Biochemist: Which surface of procollagen-lysine,2-oxoglutarate 5-dioxygenase 3 does this 64-residue minibinder cover?

The target is: MGRAWHCCQGLSAHCAQDSRLAGGYENVPTVDIHMKQVGYEDQWLQLLRTYVGPMTEKLFPGYHTKTRAVMNFVVRYRPDEQPSLRPHHDSSTFTLNVALNHKGLDYEGGGCRFLRYDCVVSAPRKGWGLLHPGRLTHYHEGLPTTRGTRYIMVSFVDP

The starting binder is: GELDRRYDPIGVLLYLDIYSTEEEAEAVLDELRAEQDDPDVVPAIVQLSDDSFVVQLIIKVPRQ

Here is the predicted structure of the unmutated complex.
């Protein structure tokens, strides 16, 4: 049953075709593809309510979220553009990063380092996401994409 | 206490696919258990509803 991933596969296909580079966050190259524009917004919002809401209640007690995505965008990393993202906090309660393409085939490197914990999370397989709190102890950086082109979709989930 | 076992993990890796039966999710989990050798990364199944199961890898704070 690939239903949840189906939404992400549709977005990934659009990202590969879209050459727009918005001025995104702090001049990081981004593809500003709103899921409504590609016909997946309702499915994505349902997935957030069904998936993220209950899971965060079980794993991150003390955080409160209405499971609304405040912002959903695609990030493109390349060695000859923006290969990485400097240390930062997100403005979200929770951030979900979805791997849209294949590590080892489409790109090398990537991943996320949580500096407070000195914890590196390798770039996950296509169709997997990394969900983490956005603020407080979760200061993090995007590790360099060293070859090819890496696409992720980022959802900032509200307070 | 045991209630503290629901801690603040650093994050979770989740497969963005929902399985309709526990059996389907367990097959994926078994594969992950066979591949996973990091004690700070815990494969798990979360039941979201009667017919919705997801597979995740819980990333715990490393112990010293």
């Amino acid at each position: 049953m690939g239903r949840a991933w189906h939404c992400c596969q549709g977005l990934s296909a659009h990202c590969a075709q879209d050459s727009r580079l918005a001025g995104g966050y702090e001049n990081v190259p981004t593809v500003d593809i709103h899921m409504k524009q590609v016909g997946y917004e309702d499915q994505w919002l349902q997935l957030l309510r069904t998936y993220v809401g209950p899971m965060t209640e079980k794993l991150f007690p003390g955080y409160h979220t209405k499971t609304r995505a405040v912002m959903n965008f695609v990030v493109r990393y390349r060695p000859d553009e923006q290969p990485s993202l400097r240390p930062h906090h997100d403005s979200s309660t929770f951030t979900l990063n979805v791997a849209l393409n294949h590590k080892g085939l489409d790109y090398e490197g990537g991943g996320c380092r949580f500096l407070r914990y000195d914890c590196v999370v390798s770039a996950p397989r296509k169709g997997w996401g990394l969900l983490h709190p956005g603020r407080l102890t979760h200061y993090h950086e995007g590790l360099p994409t060293t070859r090819g082109t890496r696409y992720i979709m980022v959802s900032f989930v509200d307070p | 206490g045991e209630l503290d076992r629901r801690y603040d993990p650093i994050g979770v890796l989740l497969y963005l696919d929902i399985y309709s039966t526990e059996e389907e999710a367990e097959a994926v989990l078994d594969e992950l258990r066979a591949e996973q050798d990091d004690p700070d990364v815990v494969p798990a199944i979360v039941q979201l509803s009667d017919d919705s199961f997801v597979v995740q890898l819980i990333i715990k704070v490393p112990r010293q």

Structural biologist: A largely hydrophobic one. The binder's first strand pairs with the target's backbone at Gly129 and Leu131. Its side chains meet target Tyr51, Met55 and Leu59 on one side, and Tyr117, Val121 and Trp128 on the other. All structures and binding outcomes here are computed rather than measured.

Biochemist: What does Ile10→Leu/Leu16→Arg do to the binder?

Structural biologist: Ile10 rests against target Phe114, Tyr117 and Cys119, and Leu16, in a loop, against target Tyr51 and Val98. The mutant underperforms in silico and has no reliable docked arrangement. Placing a charge near Val98 may be costly, but either substitution could be responsible.

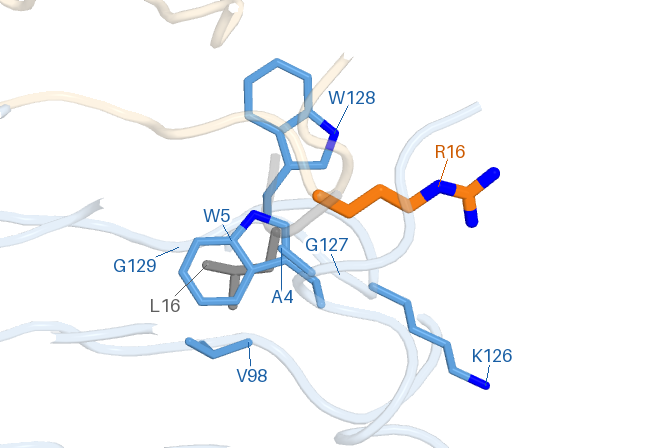
Binder Leu16→Arg, with the old side chain gray, the new one orange, and target residues including Trp5, Val98 and Trp128 blue. Dashes in these pictures mark polar contacts in a single prediction; the text follows the consensus of the predictions, so the two can differ.

Biochemist: And Asp8→Trp/Leu14→Thr, in the first strand?

Structural biologist: Asp8 grazes target Leu59 and Pro61, while Leu14 contacts target Tyr51, Met55 and Leu131. Predicted binding is about the same, so the starting design stays. Trp8 reaches target Tyr63, and Thr14 keeps only the backbone hydrogen bond to target Gly129. A gain and a loss may cancel.

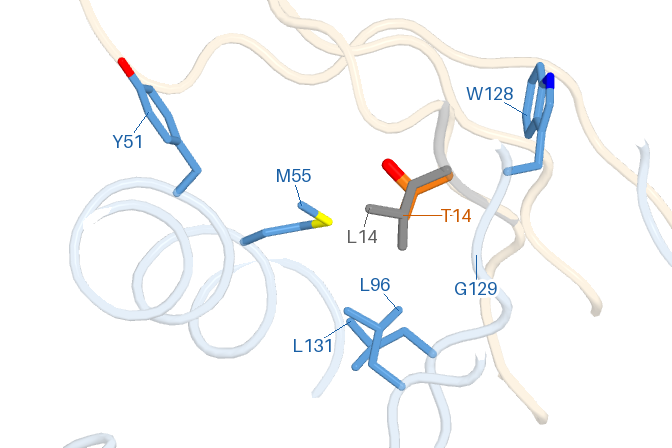
Binder Leu14→Thr beside target Tyr51, Met55 and Leu131.

Biochemist: What about Gln47→Phe/Leu48→Trp, in the second strand?

Structural biologist: Gln47 hardly reaches target Lys58, and Leu48 lies against target Thr50 and Tyr51. This pair is inferior by the score. The binder's placement becomes uncertain, so crowding by the aromatic rings is only a guess.

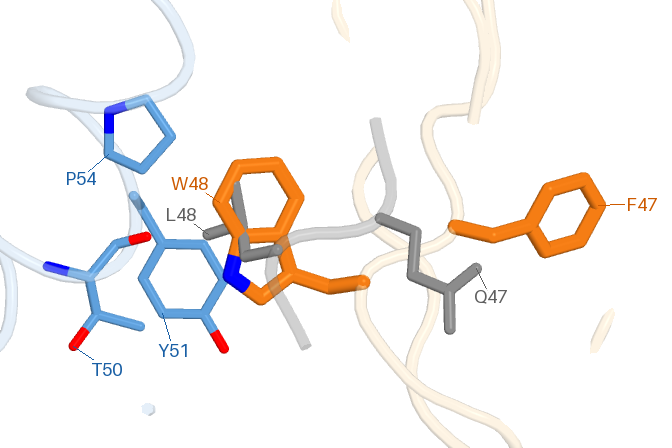
Binder Gln47→Phe/Leu48→Trp near target Thr50, Tyr51 and Pro54.

Biochemist: How does Asp8→Pro/Val12→Ala/Glu35→Phe/Ile58→Trp fare?

Structural biologist: Asp8 and Ile58 brush target Leu59, Val12 packs against target Leu59 and Leu131, and Glu35, in the binder's helix, forms a salt bridge with target Arg125. The combination is predicted to diminish binding, and no dependable pose emerges. Shrinking a hydrophobic contact, removing a charge partner or putting proline in a strand could each contribute.

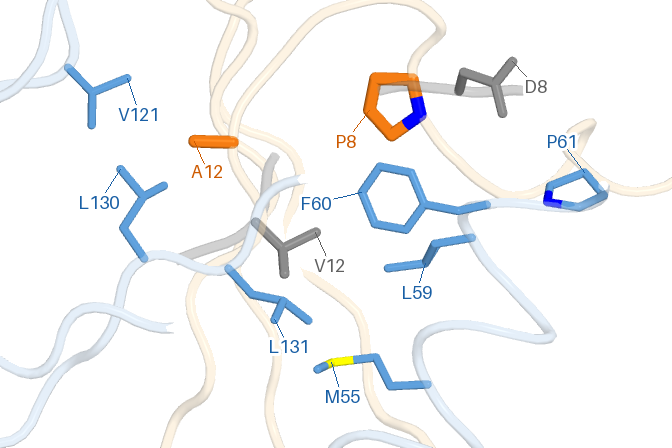
Binder Asp8→Pro/Val12→Ala, laid onto the earlier design's pose, near target Leu59, Phe60 and Leu131.

Biochemist: And Ile58→Val/Ile59→Leu, in the third strand?

Structural biologist: Ile58 just reaches target Leu59, and Ile59 sits on target Val121. The mutant underperforms in silico, leaving the starting design in place. It cannot be positioned with confidence, so contacts offer no explanation.

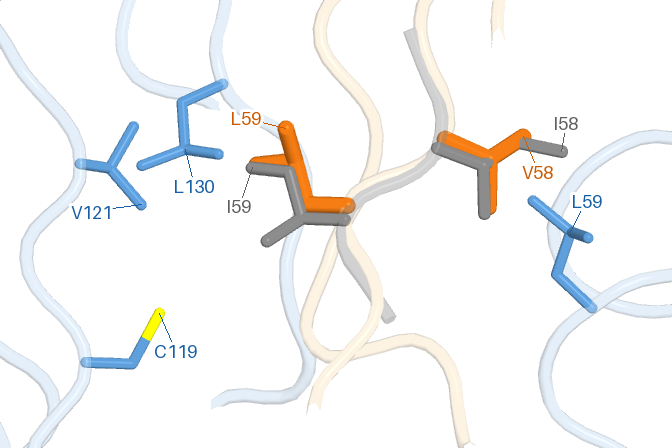
Binder Ile58→Val/Ile59→Leu near target Leu59, Cys119 and Val121.

Biochemist: What happens with Glu2→Leu/Leu57→Ile?

Structural biologist: Glu2, near the binder's amino terminus, has no steady partner, and Leu57, in the third strand, touches target Trp128. The mutant is far superior by the score and becomes the best design so far. Leu2 meets target Lys58, Ile57 stays on Trp128, and binder Gln56 gains a hydrogen bond to target Tyr51, though binder Leu14 loses target Leu131. Added packing and isoleucine's preference for strands may both help.

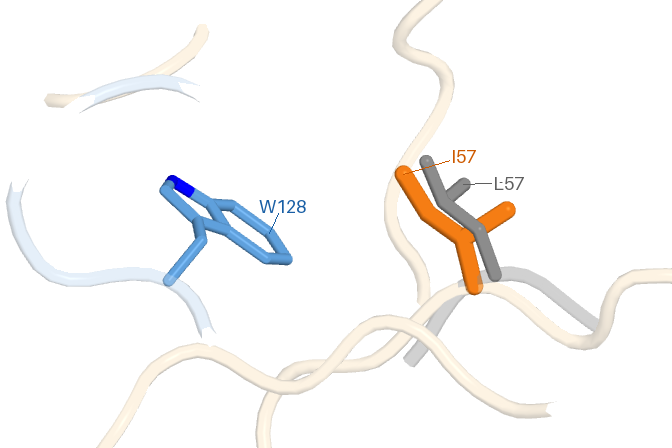
Binder Leu57→Ile beside target Trp128.

Biochemist: On that background, what does Leu14→Val do?

Structural biologist: Leu14 now touches target Tyr51 and pairs with the backbone of target Gly129. Valine is predicted to boost binding and is carried forward. It keeps both interactions and also packs against Gly129. A compact, beta-branched side chain probably suits this closely paired strand.

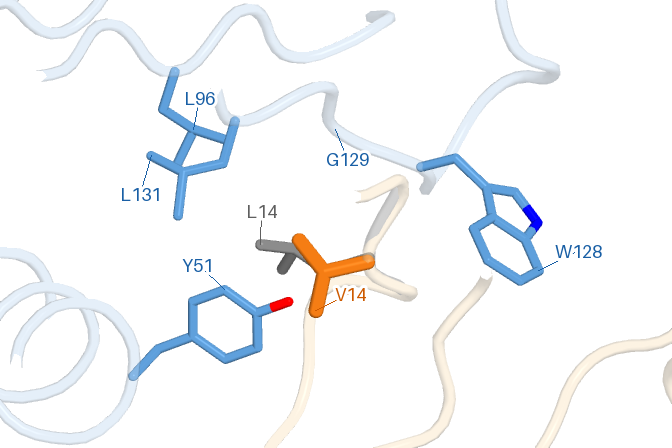
Binder Leu14→Val among target Tyr51, Gly129 and Leu131.

Biochemist: What about Leu13→Met/Val14→Ile/Glu35→Lys/Ile59→Glu?

Structural biologist: Leu13 nestles among target Val121, Pro124, Trp128 and Leu130. Val14 meets target Tyr51 and Gly129, Glu35 pairs with target Arg125, and Ile59 covers Val121. The mutant underperforms badly in silico. The pose shifts, Met13 and Glu59 both leave Val121, Ile14 packs against target Met55 instead, and Lys35 has no steady partner. Losing hydrophobic cover together with the salt bridge is a plausible cause.

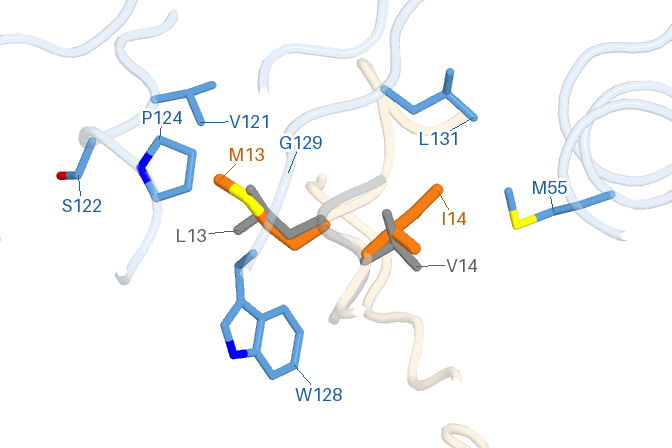
Binder Leu13→Met/Val14→Ile near target Met55, Pro124 and Trp128.

Biochemist: And Asp8→Glu/Pro9→Val/Ile18→Val/Gln56→Val?

Structural biologist: Asp8 has no steady contact here, and Pro9 touches target Leu59 and Phe60. Loop residue Ile18 meets target Leu47 and Thr50, while Gln56 bonds to target Tyr51 and touches Met55. This set outperforms the best design so far in silico, and all four are kept. Glu8 hydrogen-bonds to target Tyr117, Val9 retains Phe60, Val18 meets Tyr51, and Val56 only skims Met55. Glutamate's longer reach or a more regular strand without proline may explain it.

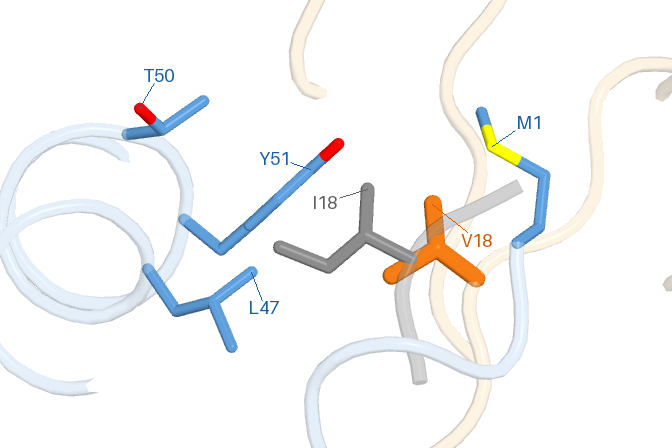
Binder Ile18→Val near target Leu47, Thr50 and Tyr51.

Biochemist: How does Val18→His/Val46→Trp compare?

Structural biologist: Val18 rests on target Tyr51, and Val46, in the second strand, grazes target Lys58 and Leu59. The score hardly moves, and neither is kept. His18 hydrogen-bonds to Tyr51 and Trp46 covers target Met55, Lys58 and Leu59, but binder Val9 and Val12 lose target Phe60, perhaps offsetting the gains.

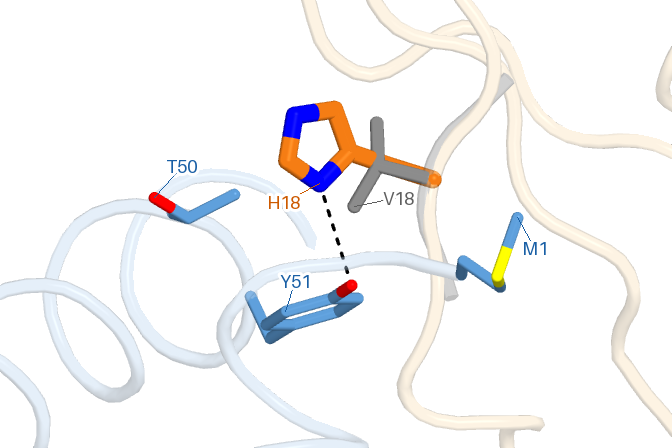
Binder Val18→His beside target Thr50 and Tyr51.

Biochemist: What does Glu35→Met do alone?

Structural biologist: Glu35 supplies the salt bridge to target Arg125. Replacing it is predicted to diminish binding. Methionine finds no lasting contact, which suggests that the charge pair itself is useful.

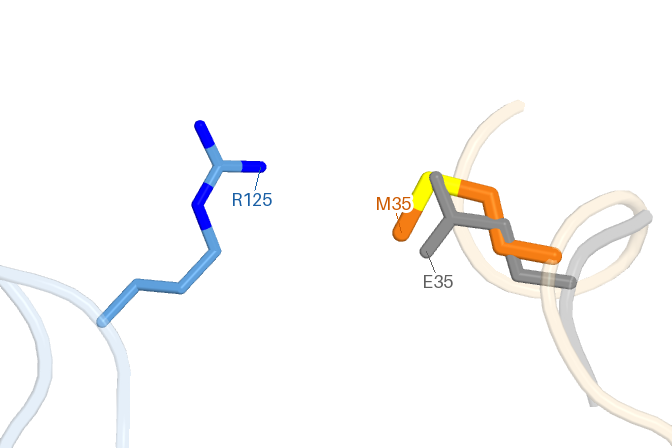
Binder Glu35→Met near target Arg125.

Biochemist: And Val14→Ile/Leu16→Val/Val61→Phe?

Structural biologist: Val14 currently packs against target Met55 and Leu131, Leu16 against target Val98 and Gly127, and third-strand Val61 against target Tyr117. By the score, the mutant is far inferior. Yet those contacts persist, and Val16 adds others, including target Ala4 and Trp44, so the contacts do not explain the drop. Ile14 appears in the earlier large decline too, but is never isolated.

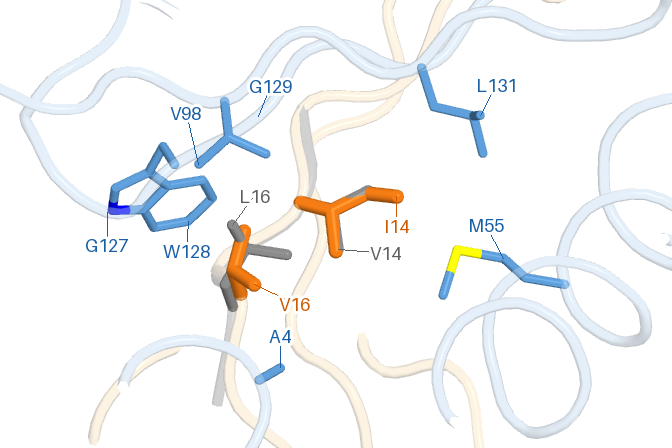
Binder Val14→Ile/Leu16→Val among target Met55, Val98 and Leu131.

Biochemist: What about Val55→Pro?

Structural biologist: Val55, in the third strand, makes only glancing contact with target Trp128. The mutant underperforms in silico. Pro55 touches Trp128 just as lightly, so the cost may lie within the binder's sheet, where proline cannot donate a backbone hydrogen bond.

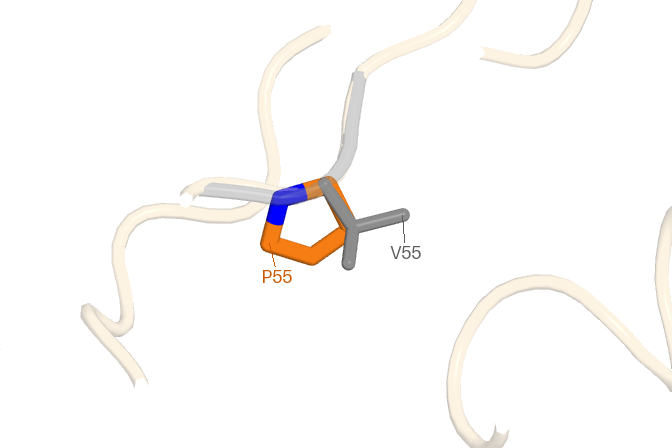
Binder Val55→Pro, with no target residue close enough to draw.

Biochemist: How does Ile10→Val/Tyr15→Lys fare?

Structural biologist: Ile10 contacts target Phe114, Tyr117 and Cys119, with a backbone hydrogen bond to His138, and Tyr15 lies on target Trp128. The pair is superior by the score and joins the best design so far. Val10 and Lys15 keep the same partners, leaving the reason unclear, though lysine's aliphatic stem can lie along an aromatic ring.

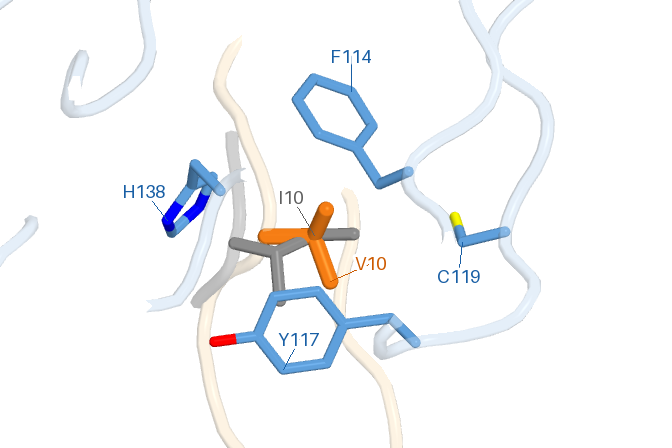
Binder Ile10→Val among target Phe114, Tyr117, Cys119 and His138.

Biochemist: And Leu13→Gln?

Structural biologist: Leu13 occupies the patch of target Val121, Pro124, Trp128 and Leu130. The two designs are about level in silico, so leucine stays. Glutamine loses Leu130 but hydrogen-bonds to the backbone of target Ser122, which may compensate.

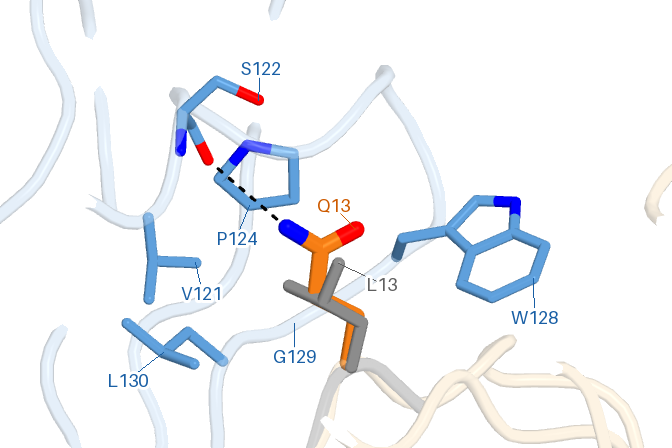
Binder Leu13→Gln near target Val121, Ser122 and Trp128.

Biochemist: What happens with Asp17→Lys/Gln47→Glu/Lys60→Gln?

Structural biologist: Loop residue Asp17 brushes target Met1 and Gly2, Gln47 brushes target Lys58, and Lys60 has no steady partner. Together the substitutions are predicted to boost binding, and they are retained. The new residues remain just as peripheral, while binder Ile58 gains packing against target Leu59. Glu47 might attract Lys58 at a distance, but the contacts do not settle it.

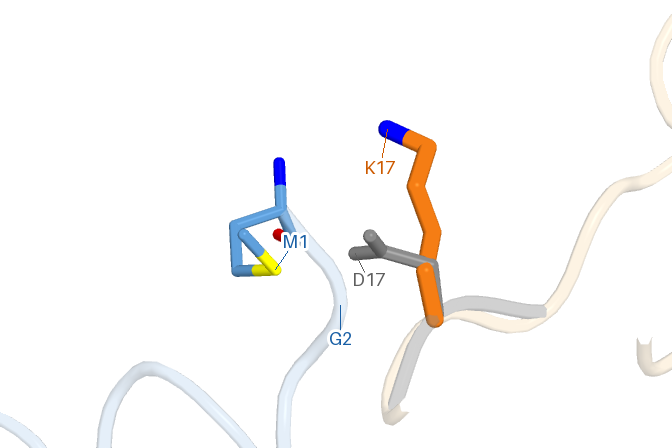
Binder Asp17→Lys near target Met1 and Gly2.

Biochemist: What about Glu8→Asp/Gly11→Ala/Leu13→Lys/Ile57→Glu?

Structural biologist: Glu8 bonds to target Tyr117, Gly11 skims target Phe60 and Leu130 through His132, Leu13 fills its hydrophobic patch, and Ile57 touches target Trp128. Predicted binding is essentially unchanged, and none is adopted. Ala11 reaches target Phe114, Glu57 forms a salt bridge with target Arg125, and Lys13 bonds to target Ser122. Against that, Asp8 loses the hydrogen bond and Lys13 approaches the like charge of target Lys103, so the effects may balance.

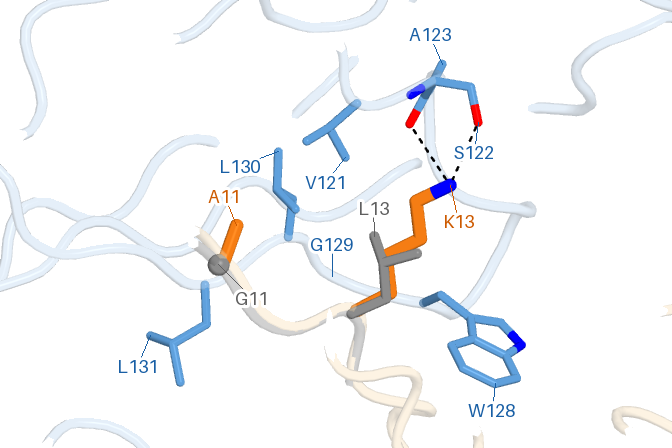
Binder Gly11→Ala/Leu13→Lys near target Ser122, Trp128 and Leu130.

Biochemist: And Val14→Gln?

Structural biologist: Val14 sits against target Met55 and Leu131 and pairs with target Gly129. Glutamine is predicted to diminish binding sharply. The backbone bond and Met55 contact survive, but Leu131 is lost, and binder Val54 and Ile58 lose packing too. A long polar side chain probably fits this hydrophobic site poorly, whereas the compact threonine seemed tolerated earlier.

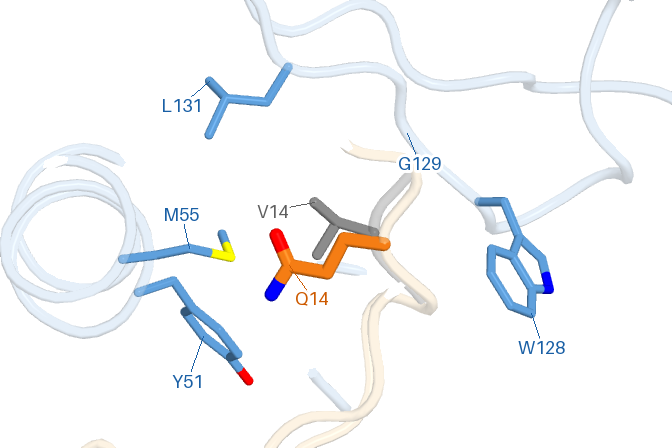
Binder Val14→Gln among target Met55, Gly129 and Leu131.

Biochemist: Which design is best overall?

Structural biologist: The one carrying Glu2→Leu/Asp8→Glu/Pro9→Val/Ile10→Val/Leu14→Val/Tyr15→Lys/Asp17→Lys/Ile18→Val/Gln47→Glu/Gln56→Val/Leu57→Ile/Lys60→Gln. It far outperforms the starting design in silico, with a confidently predicted interface.

Its sequence is: GLLDRRYEVVGVLVKLKVYSTEEEAEAVLDELRAEQDDPDVVPAIVELSDDSFVVVIIIQVPRQ

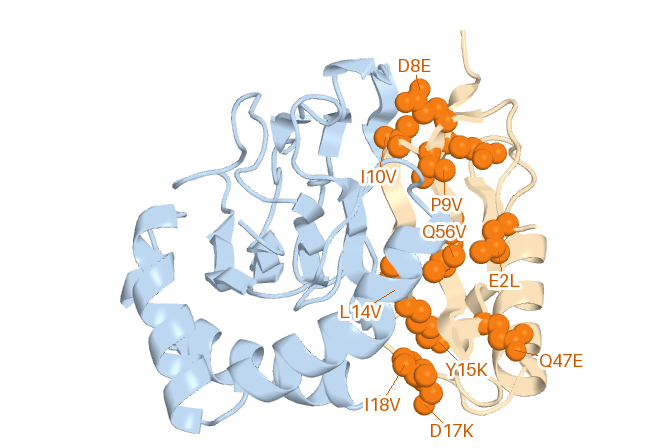
The whole final complex, with the target pale blue, the binder pale orange, and side chains that differ from the start as orange spheres.

Biochemist: So what does this target want from a binder?

Structural biologist: The predictions favor a strand and loop whose backbone at binder positions 12, 14 and 16 pairs with target Leu131, Gly129 and Gly127. Compact hydrophobic side chains line it: Val10 against target Phe114 and Tyr117, Val12 against target Leu59 and Phe60, and, with the clearest support, Val14 against target Met55 and Leu131. Binder Leu13, Leu16, Leu32 and Ile57 surround target Trp128, although position 13 tolerates a polar residue that bonds to target Ser122. They also favor Glu35 facing target Arg125 and, less certainly, Glu8 reaching target Tyr117.

They disfavor a long polar residue at binder position 14, proline at 55 and loss of the acid at 35. Isoleucine at 14 and replacements for Leu16 are suspect, though seen only in combinations. Extra contacts alone do not reliably improve predicted binding.